# Minibinder design against an SRPBCC domain-containing protein

The target was an SRPBCC domain-containing protein from Miniimonas arenae.

Target sequence: MAHEGSDGTGDVPGGAPGSDATGSDVAEMIVAVAAPLASVRAAWTSEGMASWWWPMFGDTTYDFAPAVGRSWRIATAEGGFGARGEFLDVDEDLIVLTWWWETDEDQTEADTVTVSFALGVGETQVHVAHRARPAALADLREGWLDCLERLAAQY

Starting binder: MSERKRRLARELEELERKIEQVKAAKVKLEEYAEEEGLPPESVSGLFHFLERRLERLQRRYRRTLEEYRRS

Here is the predicted structure of the unmutated complex.
């Protein structure tokens, strides 16, 4: 019966419960940043993101101040696109948000993004899980990795 | 010209502007990678996103143009 996002045959047992399913509707990316957790987490703000998110477009506006229930928006007229949403959960090591592309008429429900920060040896591991329709996942993986590599390069 | 045909003409003009905007954005992205000394792979995700967006806009332009011609 599964005709979207299923790996293997229709008789294969389902994956783990909750939001940790791999493959068919989630793009997951991990990058190591050589900096303390609080420093890396602070880069996820309007002021911080300008250097690593979409720096190639000088007119990008950043309204990104993580707080539960607050709206966010990042958009560039020069690039002709943008995204917006709401913060669902915010802690020192966690940001959960909804994501709407402002230019994607095929998107019928919000994506959900979970950003986690974990201490490692001499580094902070940043884990992004972006749940979206399967057709978008490859582009999302590439785009997030571009941004996360720029974030890591700052340190 | 009917109201519908005028509306479609305005839509075509808007699509033309968006198409040119995306083309210019692709050039800007290439210039950024060169100026920063970055390999092409480091901006490939956004480049592919812009390519897909351009394809969608061009398809919508062609459909709208066909409708305009029939109206």

All structures and outcomes here were computed predictions, with no experimental check.

1. What the binder replacement K28F produced was weaker predicted binding. In helix 1, K28 had lain against target F57 and formed a salt bridge with target E78. The phenylalanine touched target M56 and F57 instead, the pose shifted, and binder Y32 lost target P55. The ring may have been too bulky for the original arrangement.

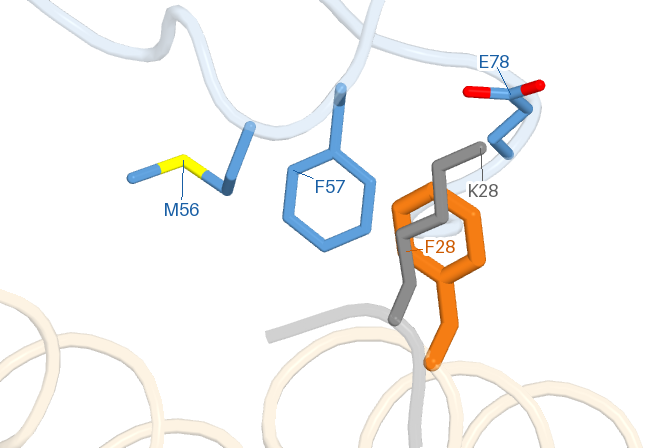
K28F beside target M56, F57 and E78, with the old side chain gray, the new one orange and target residues blue. Dashes in these pictures mark polar contacts in a single prediction; the text follows the consensus of the predictions, so the two can differ.

2. Modelled engagement of the target by the E41S, F49V, L50D mutant waned. In helix 2, position 41 remained marginal, V49 kept target F81 but lost W101, and D50 traded contact with F81 for a place near the like-charged target D139. The pose shifted. Lost hydrophobic contact and charge repulsion were both plausible causes.

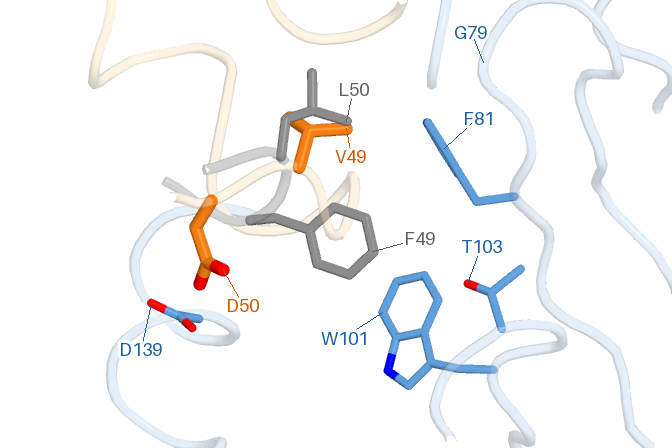
F49V and L50D with target F81, W101 and D139.

3. The Y32M, S44N, R52Y mutant was predicted to bind far less strongly. Binder Y32 had covered target P55 and M56, S44 had grazed target E142 and D146, and R52 had paired with target D139. The mutant could not be placed reliably, so its contacts offered no explanation.

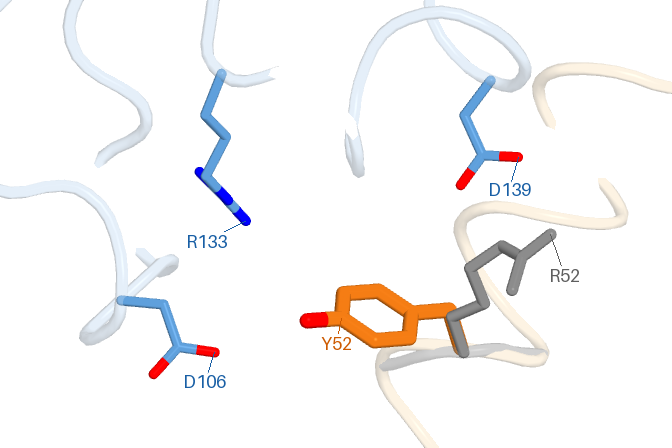
R52Y laid onto the incumbent's pose, with target D106, R133 and D139.

4. Given A25N, S42W and R60K, the binder was expected to bind the target far worse. Binder A25 had nestled against target F57 and G79, S42 had skimmed target D146 and R150, and R60 had paired with target E105. No dependable pose emerged. Crowding at either small residue was possible, but no replacement could be singled out.

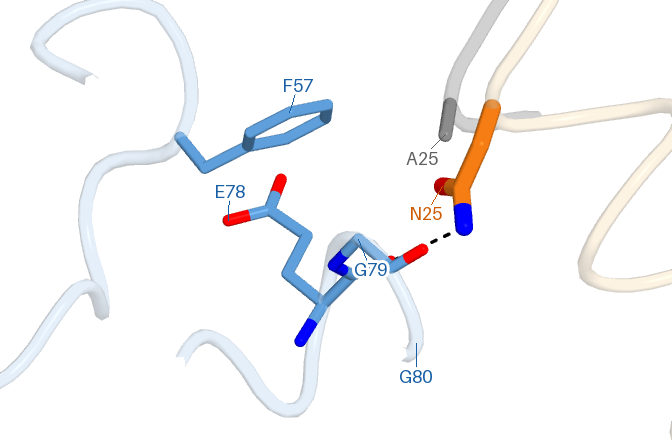
A25N with target F57, E78, G79 and G80.

5. L29F made the design a looser binder than the incumbent in the prediction. Binder L29, in helix 1, had rested on target M56, which the phenylalanine only brushed. The rigid ring apparently fitted there less well than the branched leucine.

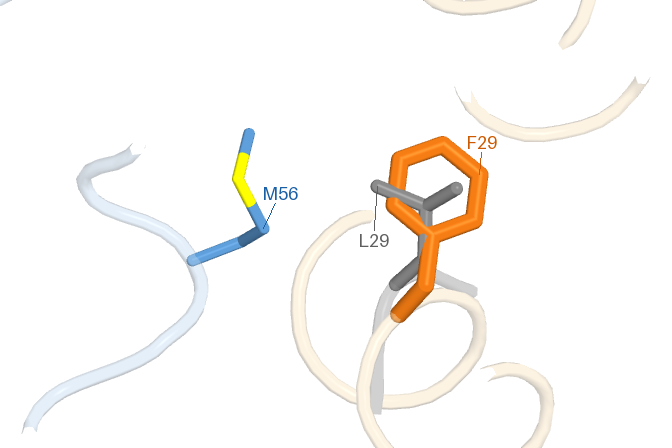
L29F with target M56.

6. Predicted affinity for the K28E mutant went down. The lysine had touched target F57 and paired with target E78, whereas the mutant's placement was uncertain. Repulsion between the new glutamate and E78 was a reasonable inference.

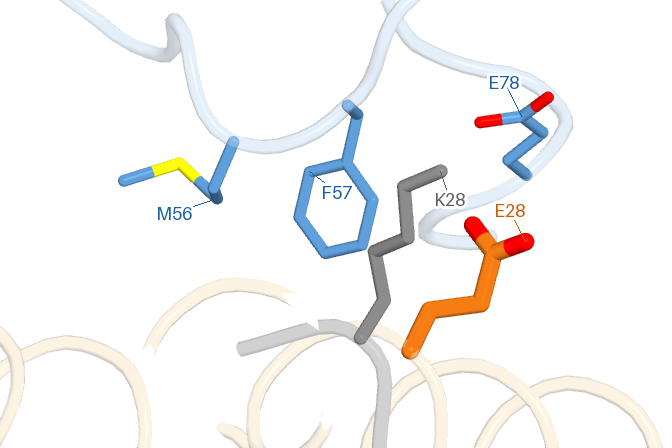
K28E with target M56, F57 and E78.

7. What L50A produced was essentially unaltered predicted binding. The alanine gave up the leucine's contact with target F81, while binder L29 gained one with target F57. Either that gain compensated or L50 had contributed little. The starting design remained the incumbent.

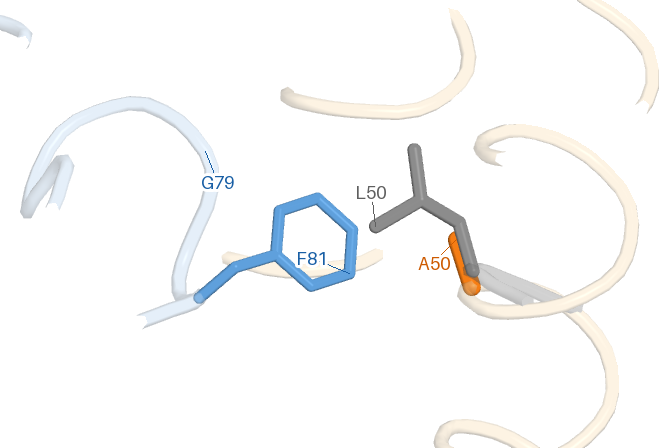
L50A with target G79 and F81.

8. Computed engagement of the target by the Y32W mutant intensified, and it became the incumbent. In helix 1, the tryptophan lay against target P55 and M56, just as the tyrosine had. With the partners unchanged, the gain may have come from a broader ring covering this nonpolar loop more fully.

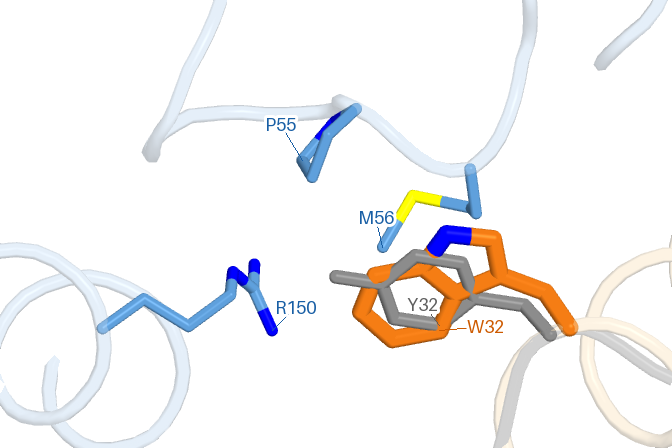
Y32W with target P55, M56 and R150.

9. The L50W mutant was predicted to bind far less strongly. The tryptophan kept the leucine's contact with target F81, reached target F57 and hydrogen-bonded to the backbone of target G79. Binder L46, however, lost F81. The large ring may have displaced its neighbour, at a cost the added contacts did not repay.

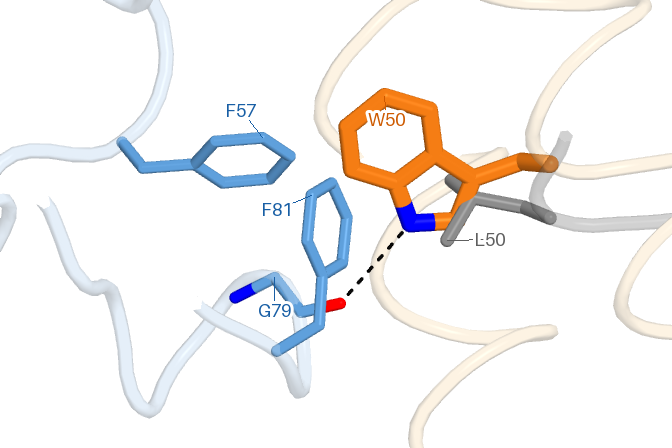
L50W with target F57, G79 and F81.

10. Given L46M, the binder was expected to bind the target better, and the replacement was carried forward. In helix 2, L46 had touched target M56 and F81. The methionine met target W54, F57 and F81, and its backbone hydrogen-bonded to target D146, a partner that binder S44 lost. Binder R53 also gained a hydrogen bond to the backbone of target G80. The flexible, unbranched chain probably settled better among the aromatic rings.

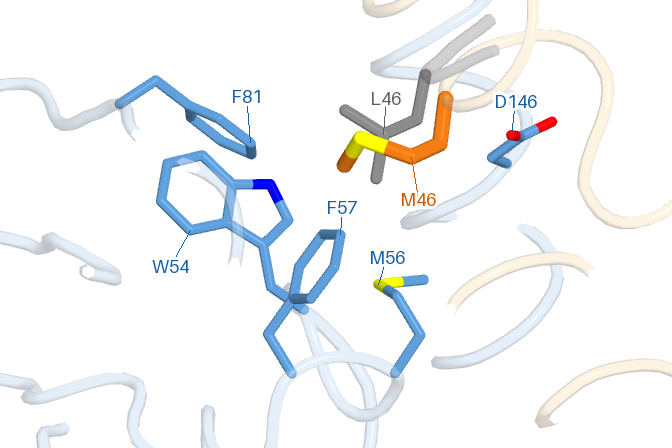
L46M with target W54, M56, F57, F81 and D146.

11. K28I, R52H and R56K together made a predicted tighter binder, which became the incumbent. Binder K28 had by then touched only target F57, whereas I28 also lay against E78. H52 exchanged the arginine's salt bridges with target D139 and E142 for a hydrogen bond to D139. K56 paired with target D104 and D106, where R56 had made no lasting contact. Lysine plausibly suited that acidic loop, but the credit belonged to the set.

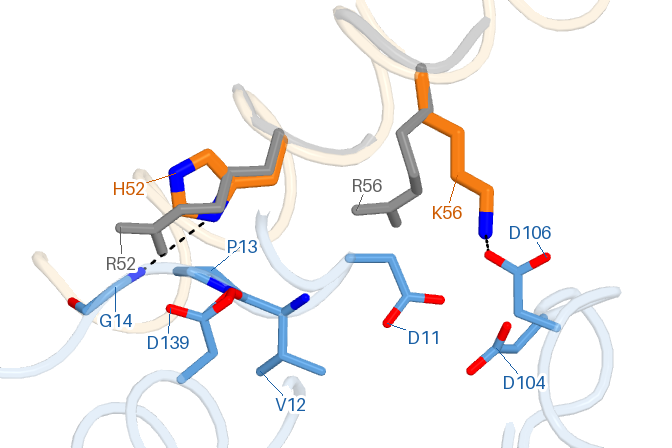
R52H and R56K with target D104, D106 and D139, the old binder laid onto the new pose.

12. Predicted affinity for the E30K mutant stayed about the same, and it was not kept. Neither residue at this helix 1 position held a contact with the target, which probably explained why reversing the charge mattered so little.

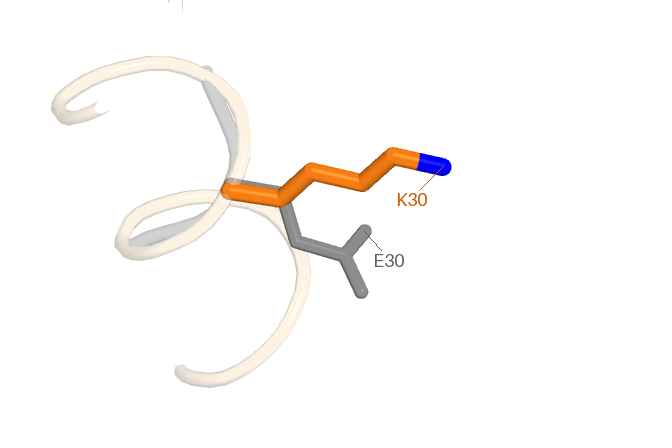
E30K, with no target residue near enough to be drawn.

13. What R59Q produced was much the same modelled binding, so the incumbent stood. Neither arginine nor glutamine at this helix 2 position engaged the target consistently, suggesting that the charge was dispensable.

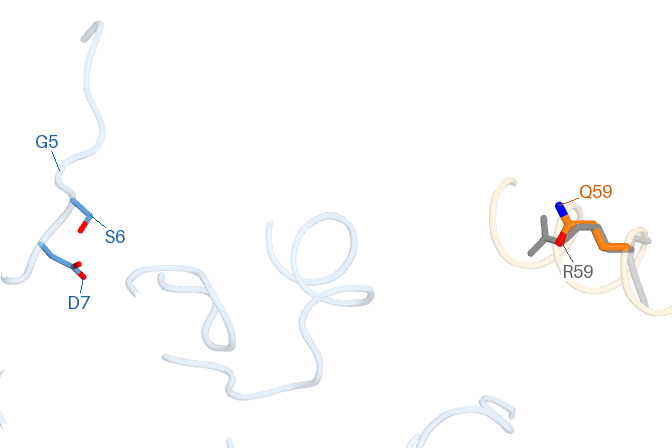
R59Q with target G5, S6 and D7.

14. Predicted engagement of the target by the M46L mutant waned. The restored leucine touched target M56, F57 and F81, but lost target W54 and the backbone hydrogen bond to D146. New backbone hydrogen bonds from binder S42 and S44 to target R150 and D146, respectively, apparently did not compensate. This reversal supported the earlier preference for methionine.

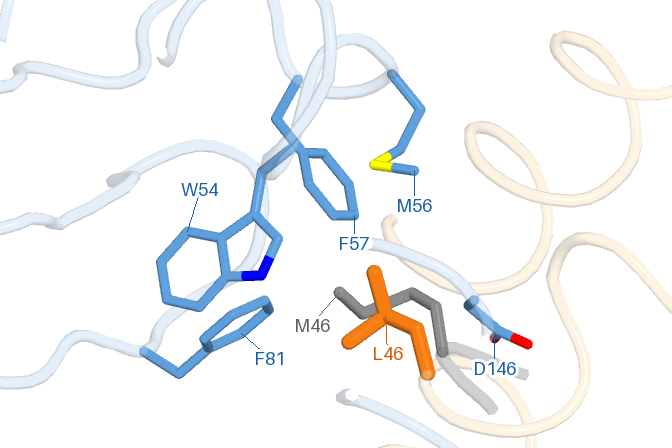
M46L with target W54, M56, F57, F81 and D146.

15. Given L29A, P40L and H48R, the binder was expected to bind about as before, and none was kept. A29 still touched target M56, and position 40 stayed off the interface. In helix 2, R48 lost the histidine's hydrogen bond to target E142, but lay along target A138, D139 and E142 and formed a salt bridge with D139. The replacements may have been individually neutral or may have offset one another.

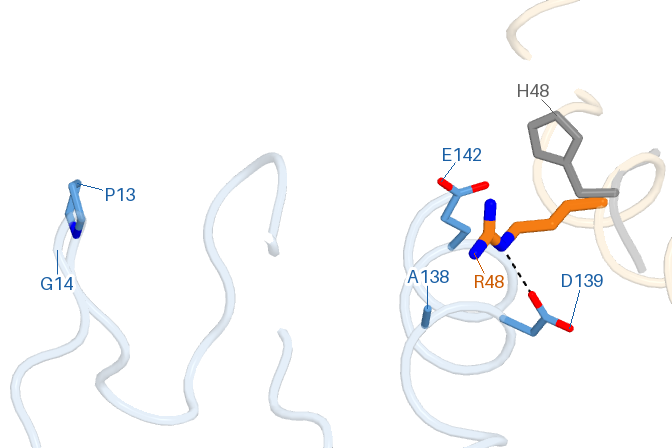
H48R with target A138, D139 and E142.

16. L29W, R60Q and R62E made the design a predicted looser binder than the incumbent. W29 scarcely reached target M56, on which the leucine had rested. Q60 reduced the salt bridge with target E105 to a glancing contact, and position 62 had no partner before or after. The tryptophan's behaviour echoed L29F, although its share of the loss was not isolated.

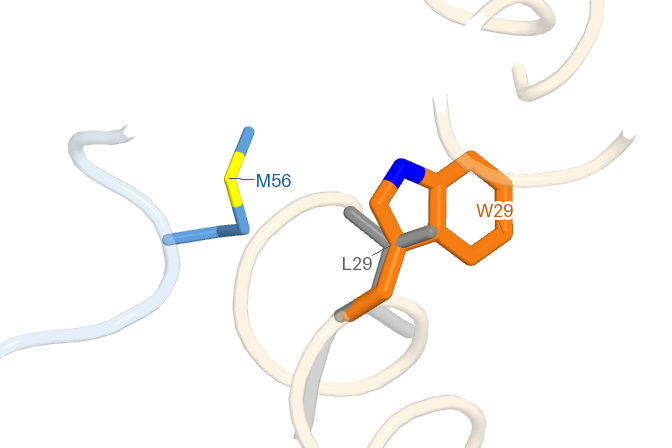
L29W with target M56.

17. Predicted affinity for the A25K, R53Q, R60K mutant went down. Where A25 had fitted against target F57 and G79, K25 stretched across target F57, T76, E78 and F81 and paired with D59. The pose shifted, and binder Q21 moved from target A77 and G80 to E78 and G79. Q53 lost the hydrogen bond to target G80, and K60 hardly met target E105. The long side chain at 25 may have pushed helix 1 out of place.

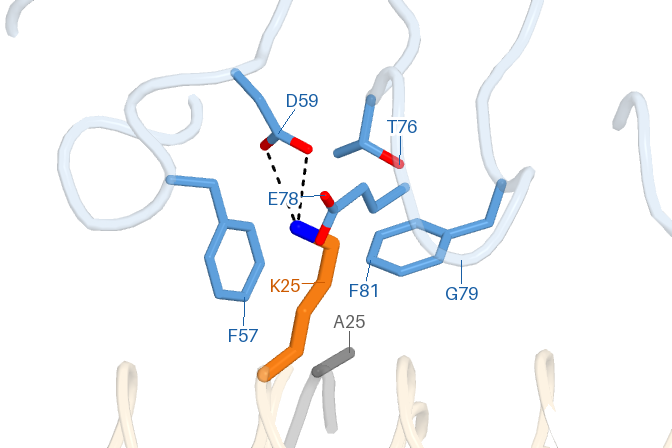
A25K with target F57, D59, T76, E78, G79 and F81.

18. What R53Q alone produced was roughly unaltered predicted binding, and it was not kept. The glutamine lost the arginine's hydrogen bond to the backbone of target G80 and only grazed target T103. Those helix 2 contacts therefore seemed to contribute little.

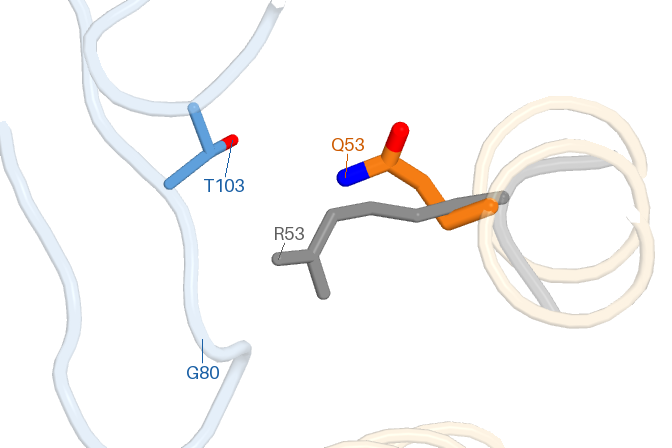
R53Q with target G80 and T103.

19. Modelled engagement of the target by the R60K mutant persisted largely unchanged, and the incumbent stayed. Lysine preserved the salt bridge with target E105, so either positive residue appeared to serve. With R53Q and R60K each neutral alone, A25K was the likeliest cause of the loss in mutant 17, though a combined effect remained possible.

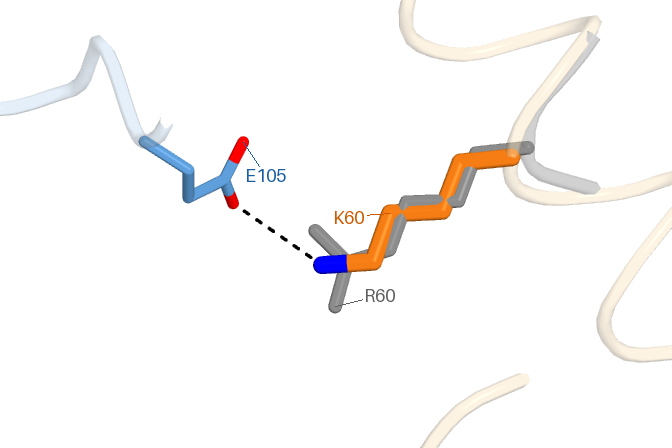
R60K with target E105.

The best design overall was mutant 11, which carried K28I, Y32W, L46M, R52H and R56K. It was predicted to bind far better than the starting design, through a confidently modelled interface.

Final binder: MSERKRRLARELEELERKIEQVKAAKVILEEWAEEEGLPPESVSGMFHFLEHRLEKLQRRYRRTLEEYRRS

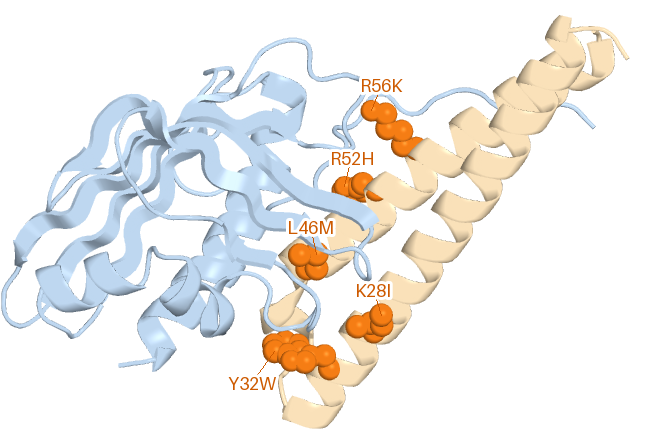
The final complex, with the target pale blue, the binder pale orange and the side chains that differ from the start as orange spheres.

The predictions favored a hydrophobic core fitted to the target's W54 to F57 loop and to F81. The clearest gains came from tryptophan at binder position 32, over target P55 and M56, and methionine at 46, among target W54, F57 and F81. Around them, the best binder kept a small A25, aliphatic I28, L29 and L50, and an aromatic F49 against target F81 and W101. Alanine was tolerated at 50.

At the edges, the predictions favored hydrogen-bonding or positive binder side chains facing acidic target residues: H48 at E142, H52 at D139, K56 at D104 and D106, and arginine or lysine at 60 opposite E105. Binder I28, H52 and K56 were supported only as a set. The predictions argued against aromatic rings at binder positions 28, 29 and 50, and against glutamate at 28. On the weaker evidence of combined replacements, they also disfavored a larger residue at 25 and a negative charge at 50.